Designing a minibinder against histidinol-phosphatase

How does a small protein hold on to the edge of a β-sheet? That is the problem posed by this site on histidinol-phosphatase from Rhodobacterales. An exposed strand offers backbone groups for hydrogen bonding, while the surface around it mixes nonpolar and charged side chains. A binder has to replace the water on both kinds of surface with suitable partners.

The target sequence, which may be one domain of the enzyme: MISVRDAVGPLYGLIDQPYIGERFEGGLGQSVVTGPQGTLPLGVRRPRPLAEAILFTTFPEVGTEAEGAAFRRVAAGARLVRYGTDCYAYALIAAGQIDLVIEAGLQAYDVQAPIAVIEAAGGLVTDWQGRPVLEGGQVLAAANRTVHAEAMALLNR

The starting binder: GDDDLAKDPNFAVLRLYTVPIDDVDPDNRVLLKSTVVKAGEAATLSATIAKGDAAIVRIKQGGNPAIIRLPNTTDDTKYTVIRKPSLPPKNN

Backbone model:
């Protein structure tokens, strides 16, 4: 991953997988995925309720025990839950393949490229209170405001 | 050098250049900062780009370079670049 920021926040992000040969770029007028088959525009999945949503996280144990319980409240309402190992899940939001990623305990270097890529694709990335998450911590990444609001309500019960 | 090390995908190179506004030759980019990063680790570079100048971020991992051109600035601008290279795939 690569991010470029100024004093305000991320200007540009790149999520790459050298093995797959894919690059997801967002910011500075870019909103694209580039791979062996060429360059295609990014775009998040159309809005849908949490009950129809696909949710990813890296590990089944999300953060602390309390954070894990909060995640499980959202997961119980989602159509599908999958576990992955890296930043690629955020690229899948931007590519229109999934709706949500929820994580906790992330660092600045884990979140700044995903923020730029997802926002350029029309999604949003916040903390679990809907605030900027530039320095990491509790991350709620979503394809749209509808599924974001439902997930955030459950995270904070 | 650093580019030779980044032929190994366990290492990545991150370089930040400026392109002065008064330079008519785009190949005359000036290196400001460079670092080598192990795959799975993170590194940060920061530099101020003078008003009117452009910047280039160059990356390389496993012999696959890429260039990101930042637009000419409208005022002195401090950019911060964070790189966390992907771990190489495990081959069996």
């Amino acid at each position: 991953m690569i991010s470029v920021r100024d004093a305000v926040g991320p200007l540009y992000g790149l999520i790459d997988q050298p093995y797959i040969g894919e690059r997801f770029e967002g910011g500075l007028g870019q909103s694209v995925v580039t791979g062996p088959q060429g360059t295609l525009p990014l775009g998040v999945r159309r809005p849908r309720p949490l009950a129809e949503a696909i949710l990813f996280t890296t590990f089944p144990e999300v953060g602390t025990e309390a954070e894990g319980a909060a995640f499980r409240r959202v997961a119980a309402g989602a159509r599908l839950v999958r576990y992955g190992t890296d930043c690629y899940a955020y690229a899948l939001i931007a590519a229109g393949q999934i709706d949500l990623v929820i994580e906790a305990g992330l660092q600045a270097y884990d979140v700044q490229a995903p923020i730029a890529v997802i926002e350029a694709a029309g999604g949003l990335v916040t903390d679990w209170q809907g605030r900027p998450v530039l320095e990491g911590g509790q991350v709620l990444a979503a394809a749209n405001r509808t599924v974001h609001a439902e997930a955030m309500a459950l995270l904070n019960r | 050098g650093d580019d030779d090390l980044a032929k190994d995908p366990n290492f990545a190179v991150l370089r930040l250049y400026t392109v002065p506004i008064d330079d008519v030759d785009p190949d005359n980019r000036v290196l400001l900062k460079s670092t080598v990063v192990k795959a799975g680790e993170a590194a940060t570079l920061s530099a101020t780009i003078a008003k009117g100048d452009a910047a280039i971020v160059r990356i390389k991992q496993g012999g696959n370079p890429a260039i990101i051109r930042l637009p000419n600035t409208t005022d002195d601008t401090k950019y911060t670049v964070i790189r966390k290279p992907s771990l190489p795939p495990k081959n069996n």

All structures and outcomes here are computed predictions, and none has been checked by measurement. Each mutant carries one or more swaps in the binder and is compared with the running best from which it is made.

1. What does p.Leu70Val do in the binder's fifth strand? Prediction: the mutant ranks higher and becomes the running best. Leu70 lies against target Val4, whereas the valine meets target Leu28. A shorter, β-branched side chain may suit the strand while still finding a nonpolar partner.

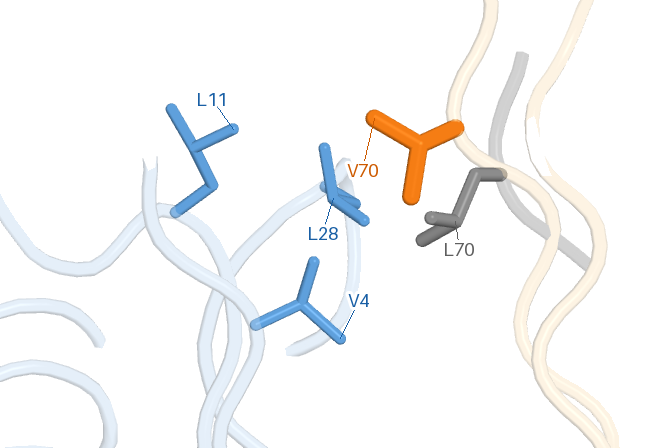
The p.Leu70Val swap, with the old side chain in gray, the new one in orange, and target Val4, Leu11 and Leu28 in blue. Only one of the repeated predictions is pictured each time, with dashes for its possible hydrogen bonds; the text counts only contacts that most of the models share.

2. How does p.Tyr79Thr fare in the sixth strand? Prediction: it ranks far lower and is set aside. Tyr79 touches target Val4, Asp6 and Leu11, and with threonine the binder cannot be placed reliably on the target. Threonine is comfortable in strands, but it is probably too small to cover the surface that the aromatic ring spans.

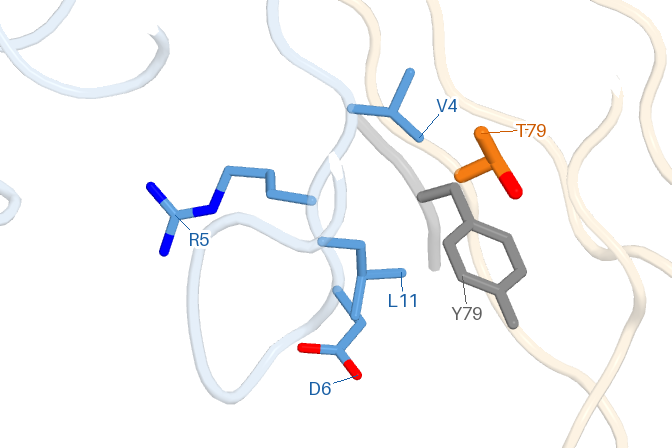
The p.Tyr79Thr swap beside target Val4, Arg5, Asp6 and Leu11.

3. What if p.Tyr79Thr comes with the loop swap p.Leu87Phe? Prediction: the pair is expected to weaken binding greatly, and neither is kept. Leu87 has no consistent target partner, and the mutant again has no dependable bound position. Losing the tyrosine is enough to account for the fall, and a new ring in the loop does not make up for it.

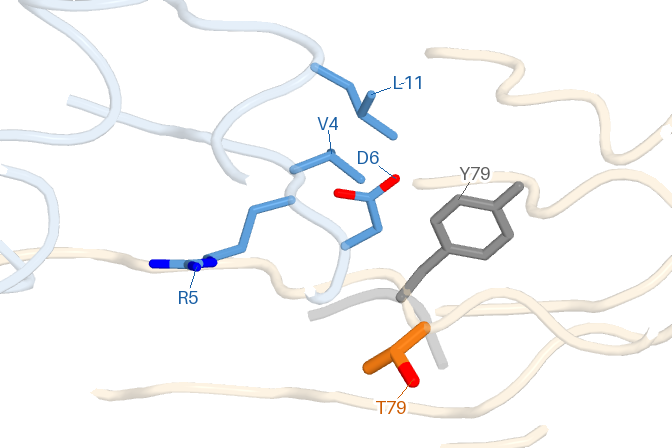
The p.Tyr79Thr swap near target Val4, Arg5, Asp6 and Leu11, with the mutant laid onto the earlier design's pose.

4. Does p.Thr80Trp, one step along the sixth strand, change anything? Prediction: the rank is about the same, so Thr80 stays. Both residues rest against target Arg5 and share a backbone hydrogen bond with it. Tryptophan also reaches target Asp6 and Ala7 without evident benefit, which suggests that this position works mainly through its backbone.

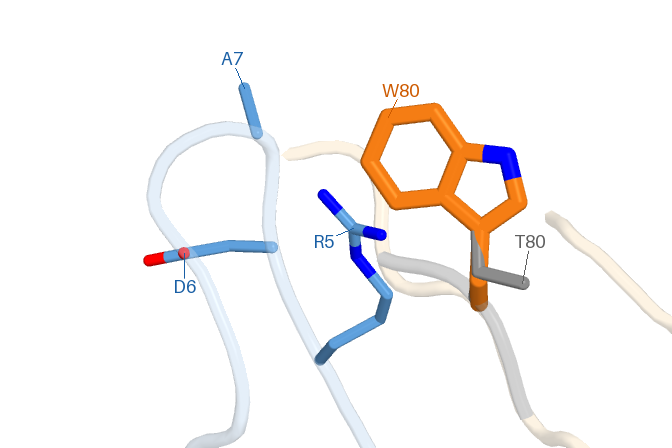
The p.Thr80Trp swap with target Arg5, Asp6 and Ala7.

5. What follows when p.Arg83Val removes a charge from the same strand? Prediction: binding is expected to change little, and the swap is dropped. Arg83 only grazes target Met1 and Ile2. Valine settles against Ile2, and binder Ser86 gains contact with target Pro18, but these additions seem too peripheral to matter.

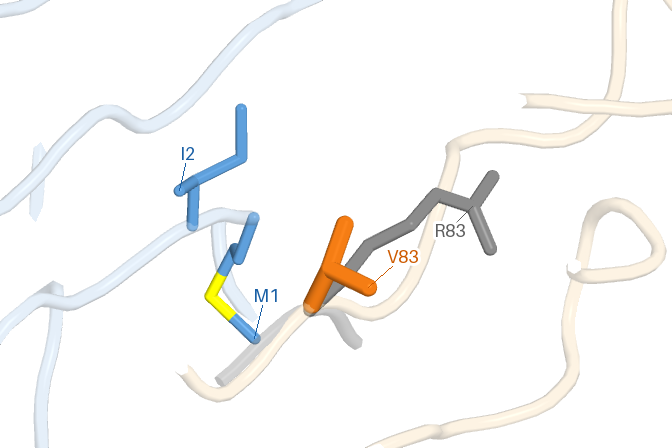
The p.Arg83Val swap next to target Met1 and Ile2.

6. How does the neighbouring p.Lys84Met compare? Prediction: it ranks level with the running best, which keeps Lys84. Methionine preserves the backbone hydrogen bond to target Met1 and the packing against Met1 and Tyr109, but gives up the salt bridge to target Asp110. That charge pair may be worth little, as is common when water competes for both partners.

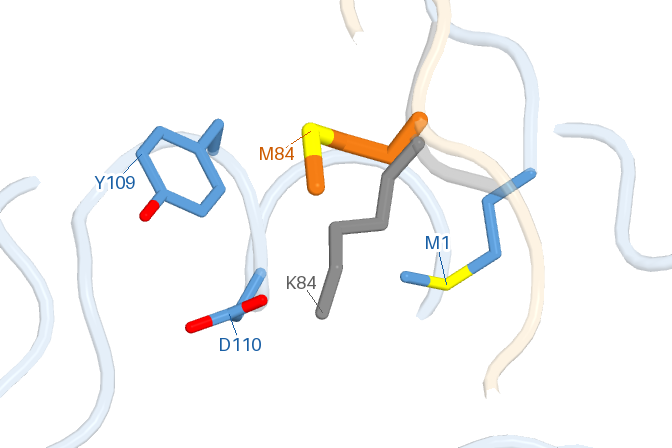
The p.Lys84Met swap among target Met1, Tyr109 and Asp110.

7. What does p.Ser86Arg do in the loop after the sixth strand? Prediction: the mutant ranks lower and is discarded. Arginine retains serine's hydrogen bond to the backbone of target Asp16, touches target Pro18 and forms a salt bridge with the target's Asp86. These contacts do not explain the drop, though restraining and desolvating a long, charged side chain could cost more than they return.

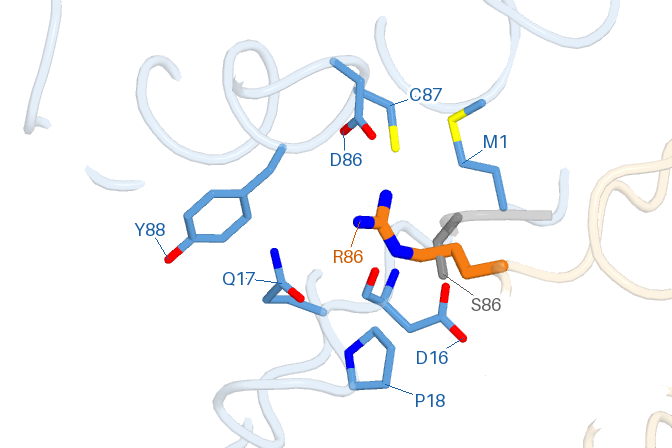
The p.Ser86Arg swap amid target residues including Asp16, Pro18 and Asp86.

8. What comes of combining p.Thr77Tyr and p.Lys84Arg in the sixth strand? Prediction: the mutant ranks far lower, and both swaps are left behind. Tyr77 leans on target Asp6, which threonine only brushes. Arg84 keeps the backbone bond to target Met1 and the contacts with Tyr109 and Asp110, adding a salt bridge to target Asp86, but no longer packs against Met1. Binder Tyr79 also loses target Val4. The larger side chains may unsettle the strand, but the blame cannot be assigned to either.

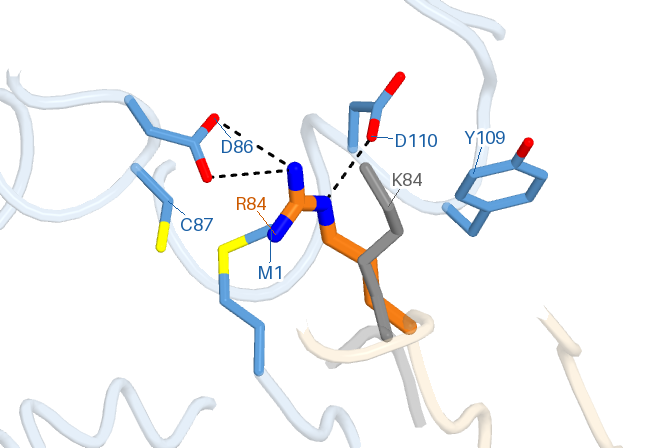
The p.Lys84Arg swap with target Met1, Asp86, Cys87, Tyr109 and Asp110.

9. How does p.Pro65Val play out in the loop before the fifth strand? Prediction: the swap is expected to weaken binding, so proline remains. Its faint contact with target Arg23 disappears, and valine finds no steady replacement. Elsewhere, binder Ser86 gains target Pro18 while binder Tyr79 loses target Val4. Proline's rigid ring may matter more for shaping the loop than for touching the target.

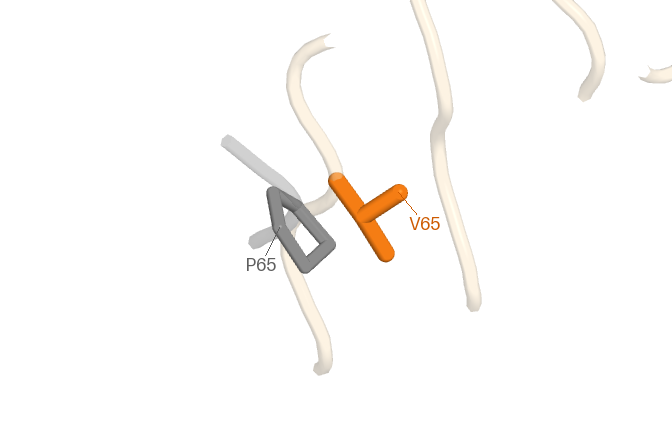
The p.Pro65Val swap, with no target residue near enough to draw.

10. What happens with p.Ile59Val in the fourth strand and p.Arg83Asp in the sixth? Prediction: together they rank higher, and both enter the running best. Binder residue 59 still rests on target Ile2, and residue 83 still skims target Met1 and Ile2. The new contacts appear in the loop, where binder Ser86 and Pro89 meet target Pro18. A subtle change in seating is plausible, though neither swap can be credited alone.

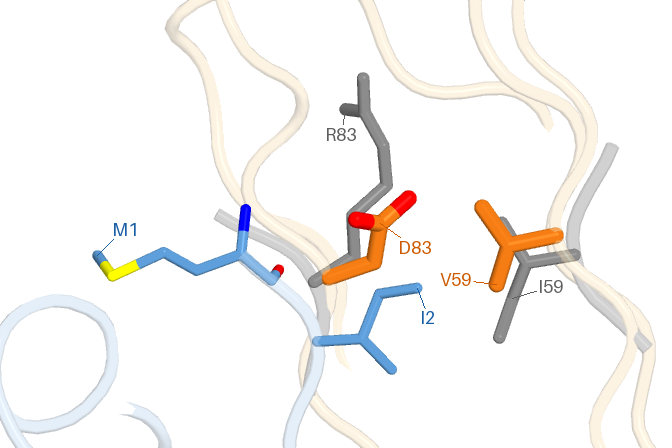
The p.Arg83Asp and p.Ile59Val swaps around target Met1 and Ile2.

11. Where does a mutant with p.Ala66Leu in the fifth strand and p.Pro89Trp in the C-terminal loop stand? Prediction: it ranks about the same, and neither swap is retained. Ala66 lightly touches target Ile2, Leu14 and Arg23, while leucine engages Leu14 alone. Trp89 keeps proline's contact with target Tyr19 but loses Pro18, and binder Ile82 picks up target Ala108. The swaps could each be neutral, or their effects could cancel.

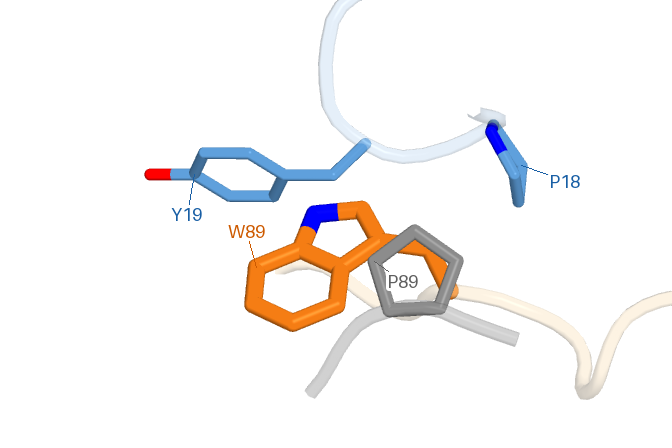
The p.Pro89Trp swap beside target Pro18 and Tyr19.

12. What about p.Ala66Ile on its own? Prediction: this swap is expected to strengthen binding and is carried forward. Isoleucine sits against target Ile2, Leu14 and Arg23, all of which alanine scarcely reaches, and binder Ile82 gains target Ala108. The branched nonpolar side chain probably fills a gap between the proteins. Leucine has the same size but engages only Leu14, so shape may count as well as bulk.

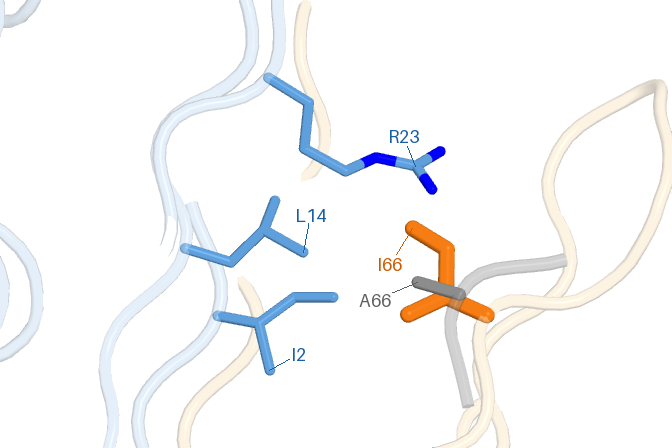
The p.Ala66Ile swap with target Ile2, Leu14 and Arg23.

13. Does p.Leu87Val in the C-terminal loop make a difference? Prediction: the rank hardly moves, and Leu87 stays. Either side chain makes only glancing contact with target Pro18, so shortening it presumably leaves the interface much as it is.

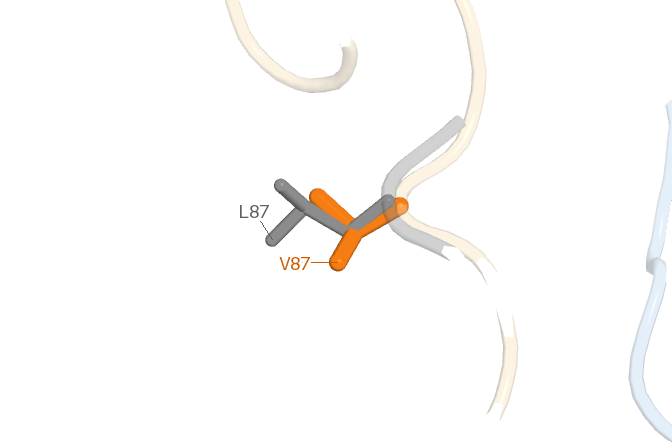
The p.Leu87Val swap, with no target residue within drawing distance.

14. And p.Pro88Leu, next in that loop? Prediction: modelled binding is essentially unchanged, so the swap is not adopted. Proline brushes target Tyr19, whereas leucine lies against target Pro18. Any gain from that packing may be small, or offset by a more flexible loop.

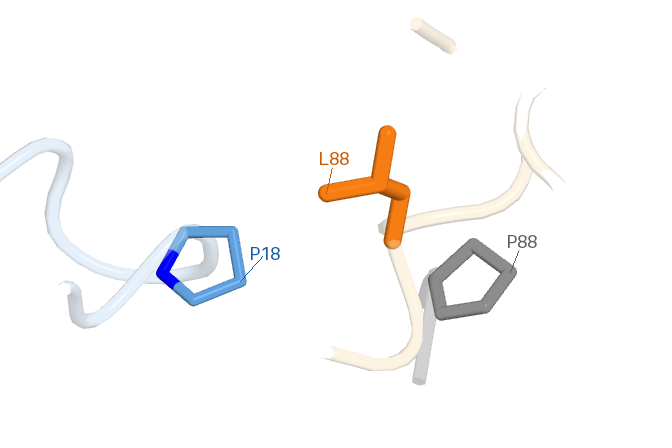
The p.Pro88Leu swap near target Pro18.

15. What is the effect of p.Val57Ser in the fourth strand? Prediction: the mutant ranks far lower, and valine is kept. Val57 only just reaches target Val4, and serine has no stable target contact. The losses spread further: binder Tyr79 leaves target Val4, binder Ile82 leaves target Ala108, and binder Ser86 loses its hydrogen bond to target Asp16. Valine probably supports the binder's own sheet in a way that a small polar residue cannot.

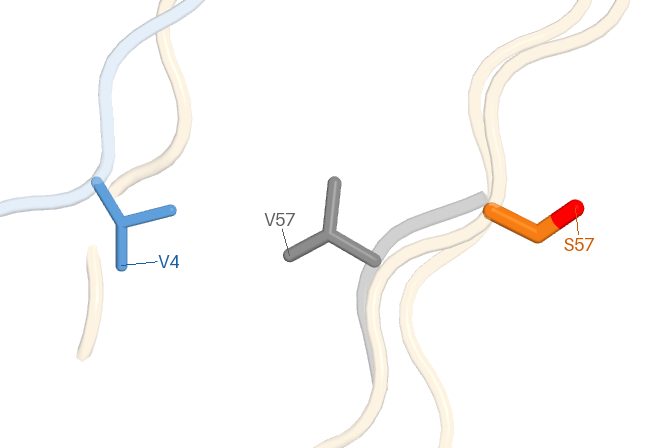
The p.Val57Ser swap and target Val4.

16. How does p.Ser86Tyr fare in the C-terminal loop? Prediction: it roughly ties with the running best, so Ser86 remains. Tyrosine keeps the contact with target Pro18 but loses the hydrogen bond to target Asp16. That bond appears replaceable, and bulk alone is unlikely to explain the lower rank with arginine here.

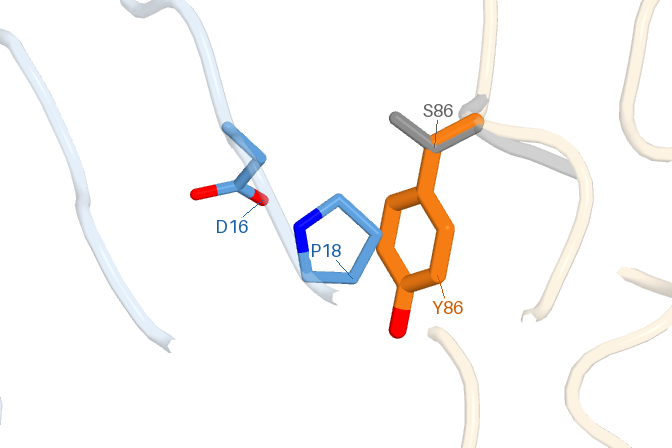
The p.Ser86Tyr swap beside target Asp16 and Pro18.

17. What does p.Pro89Ala do further along the loop? Prediction: there is no appreciable change in rank, and proline stays. Pro89 rests on target Tyr19, and alanine touches both Tyr19 and Pro18. The proline ring seems unnecessary for reaching this patch.

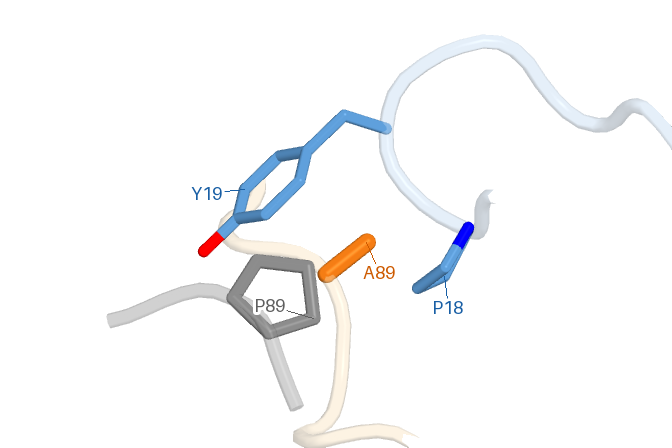
The p.Pro89Ala swap with target Pro18 and Tyr19.

18. What results from p.Ile82Ser in the sixth strand? Prediction: the mutant ranks about the same and is not taken forward. Serine holds the backbone hydrogen bond to target Ser3 but gives up isoleucine's packing against target Ala108 and Tyr109, suggesting that the backbone matters most here. Binder Tyr79 also loses target Val4, so that loss alone probably does not explain the lower ranks of other mutants that share it.

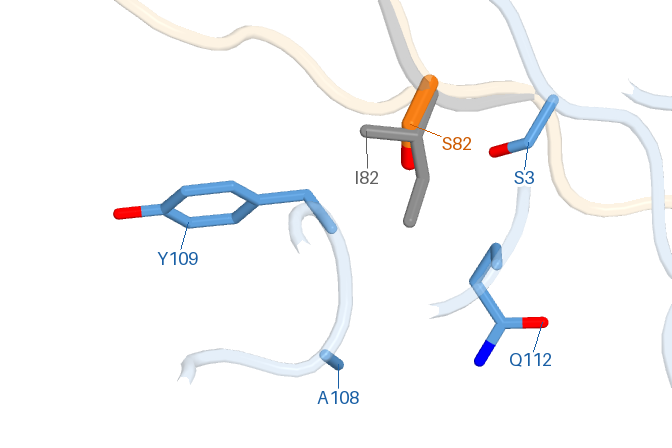
The p.Ile82Ser swap among target Ser3, Ala108, Tyr109 and Gln112.

The overall best is mutant 12, which carries p.Ile59Val, p.Ala66Ile, p.Leu70Val and p.Arg83Asp. It ranks far higher than the starting binder, and its interface is predicted with confidence.

Its sequence: GDDDLAKDPNFAVLRLYTVPIDDVDPDNRVLLKSTVVKAGEAATLSATIAKGDAAIVRVKQGGNPIIIRVPNTTDDTKYTVIDKPSLPPKNN

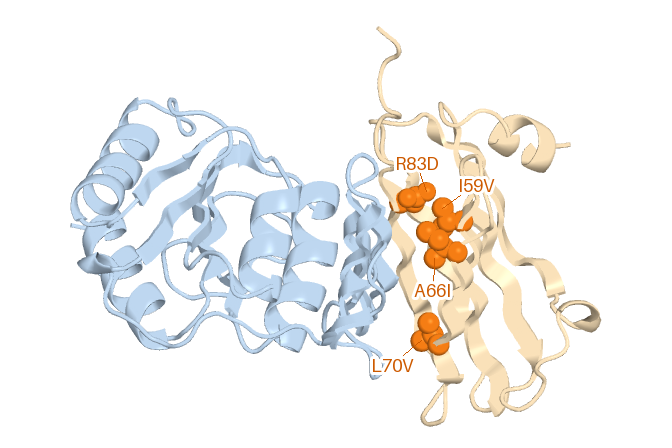
The whole final complex, with the target in pale blue, the binder in pale orange and the side chains that differ from the start as orange spheres.

So what does this target want from a binder? The predictions favor a strand paired with its N-terminal strand, with backbone hydrogen bonds from binder residues 80, 82 and 84 to target Arg5, Ser3 and Met1. These positions allow some freedom of side chain, tolerating tryptophan, serine and methionine respectively. Binder position 79 appears more demanding: tyrosine, covering target Val4 and Leu11, is strongly preferred to threonine.

Beside the paired strand, the predictions favor β-branched nonpolar side chains: binder Ile66 against target Ile2, Leu14 and Arg23, and binder Val70 against target Leu28. Binder Val59, on target Ile2, is favored in combination with Asp83. Binder Ala42, Ile68 and Val81 meet target Tyr109, Tyr12 and Val4 respectively, though their importance is untested.

The predictions also favor keeping binder Val57 and Pro65, which seem to support the interface while hardly touching the target. They argue against arginine at binder position 86 and against Tyr77 combined with Arg84, despite the added salt bridges. The single swaps at binder positions 87 to 89 change little, so the better prospects for predicted binding lie in fitting nonpolar side chains closely to the target's sheet.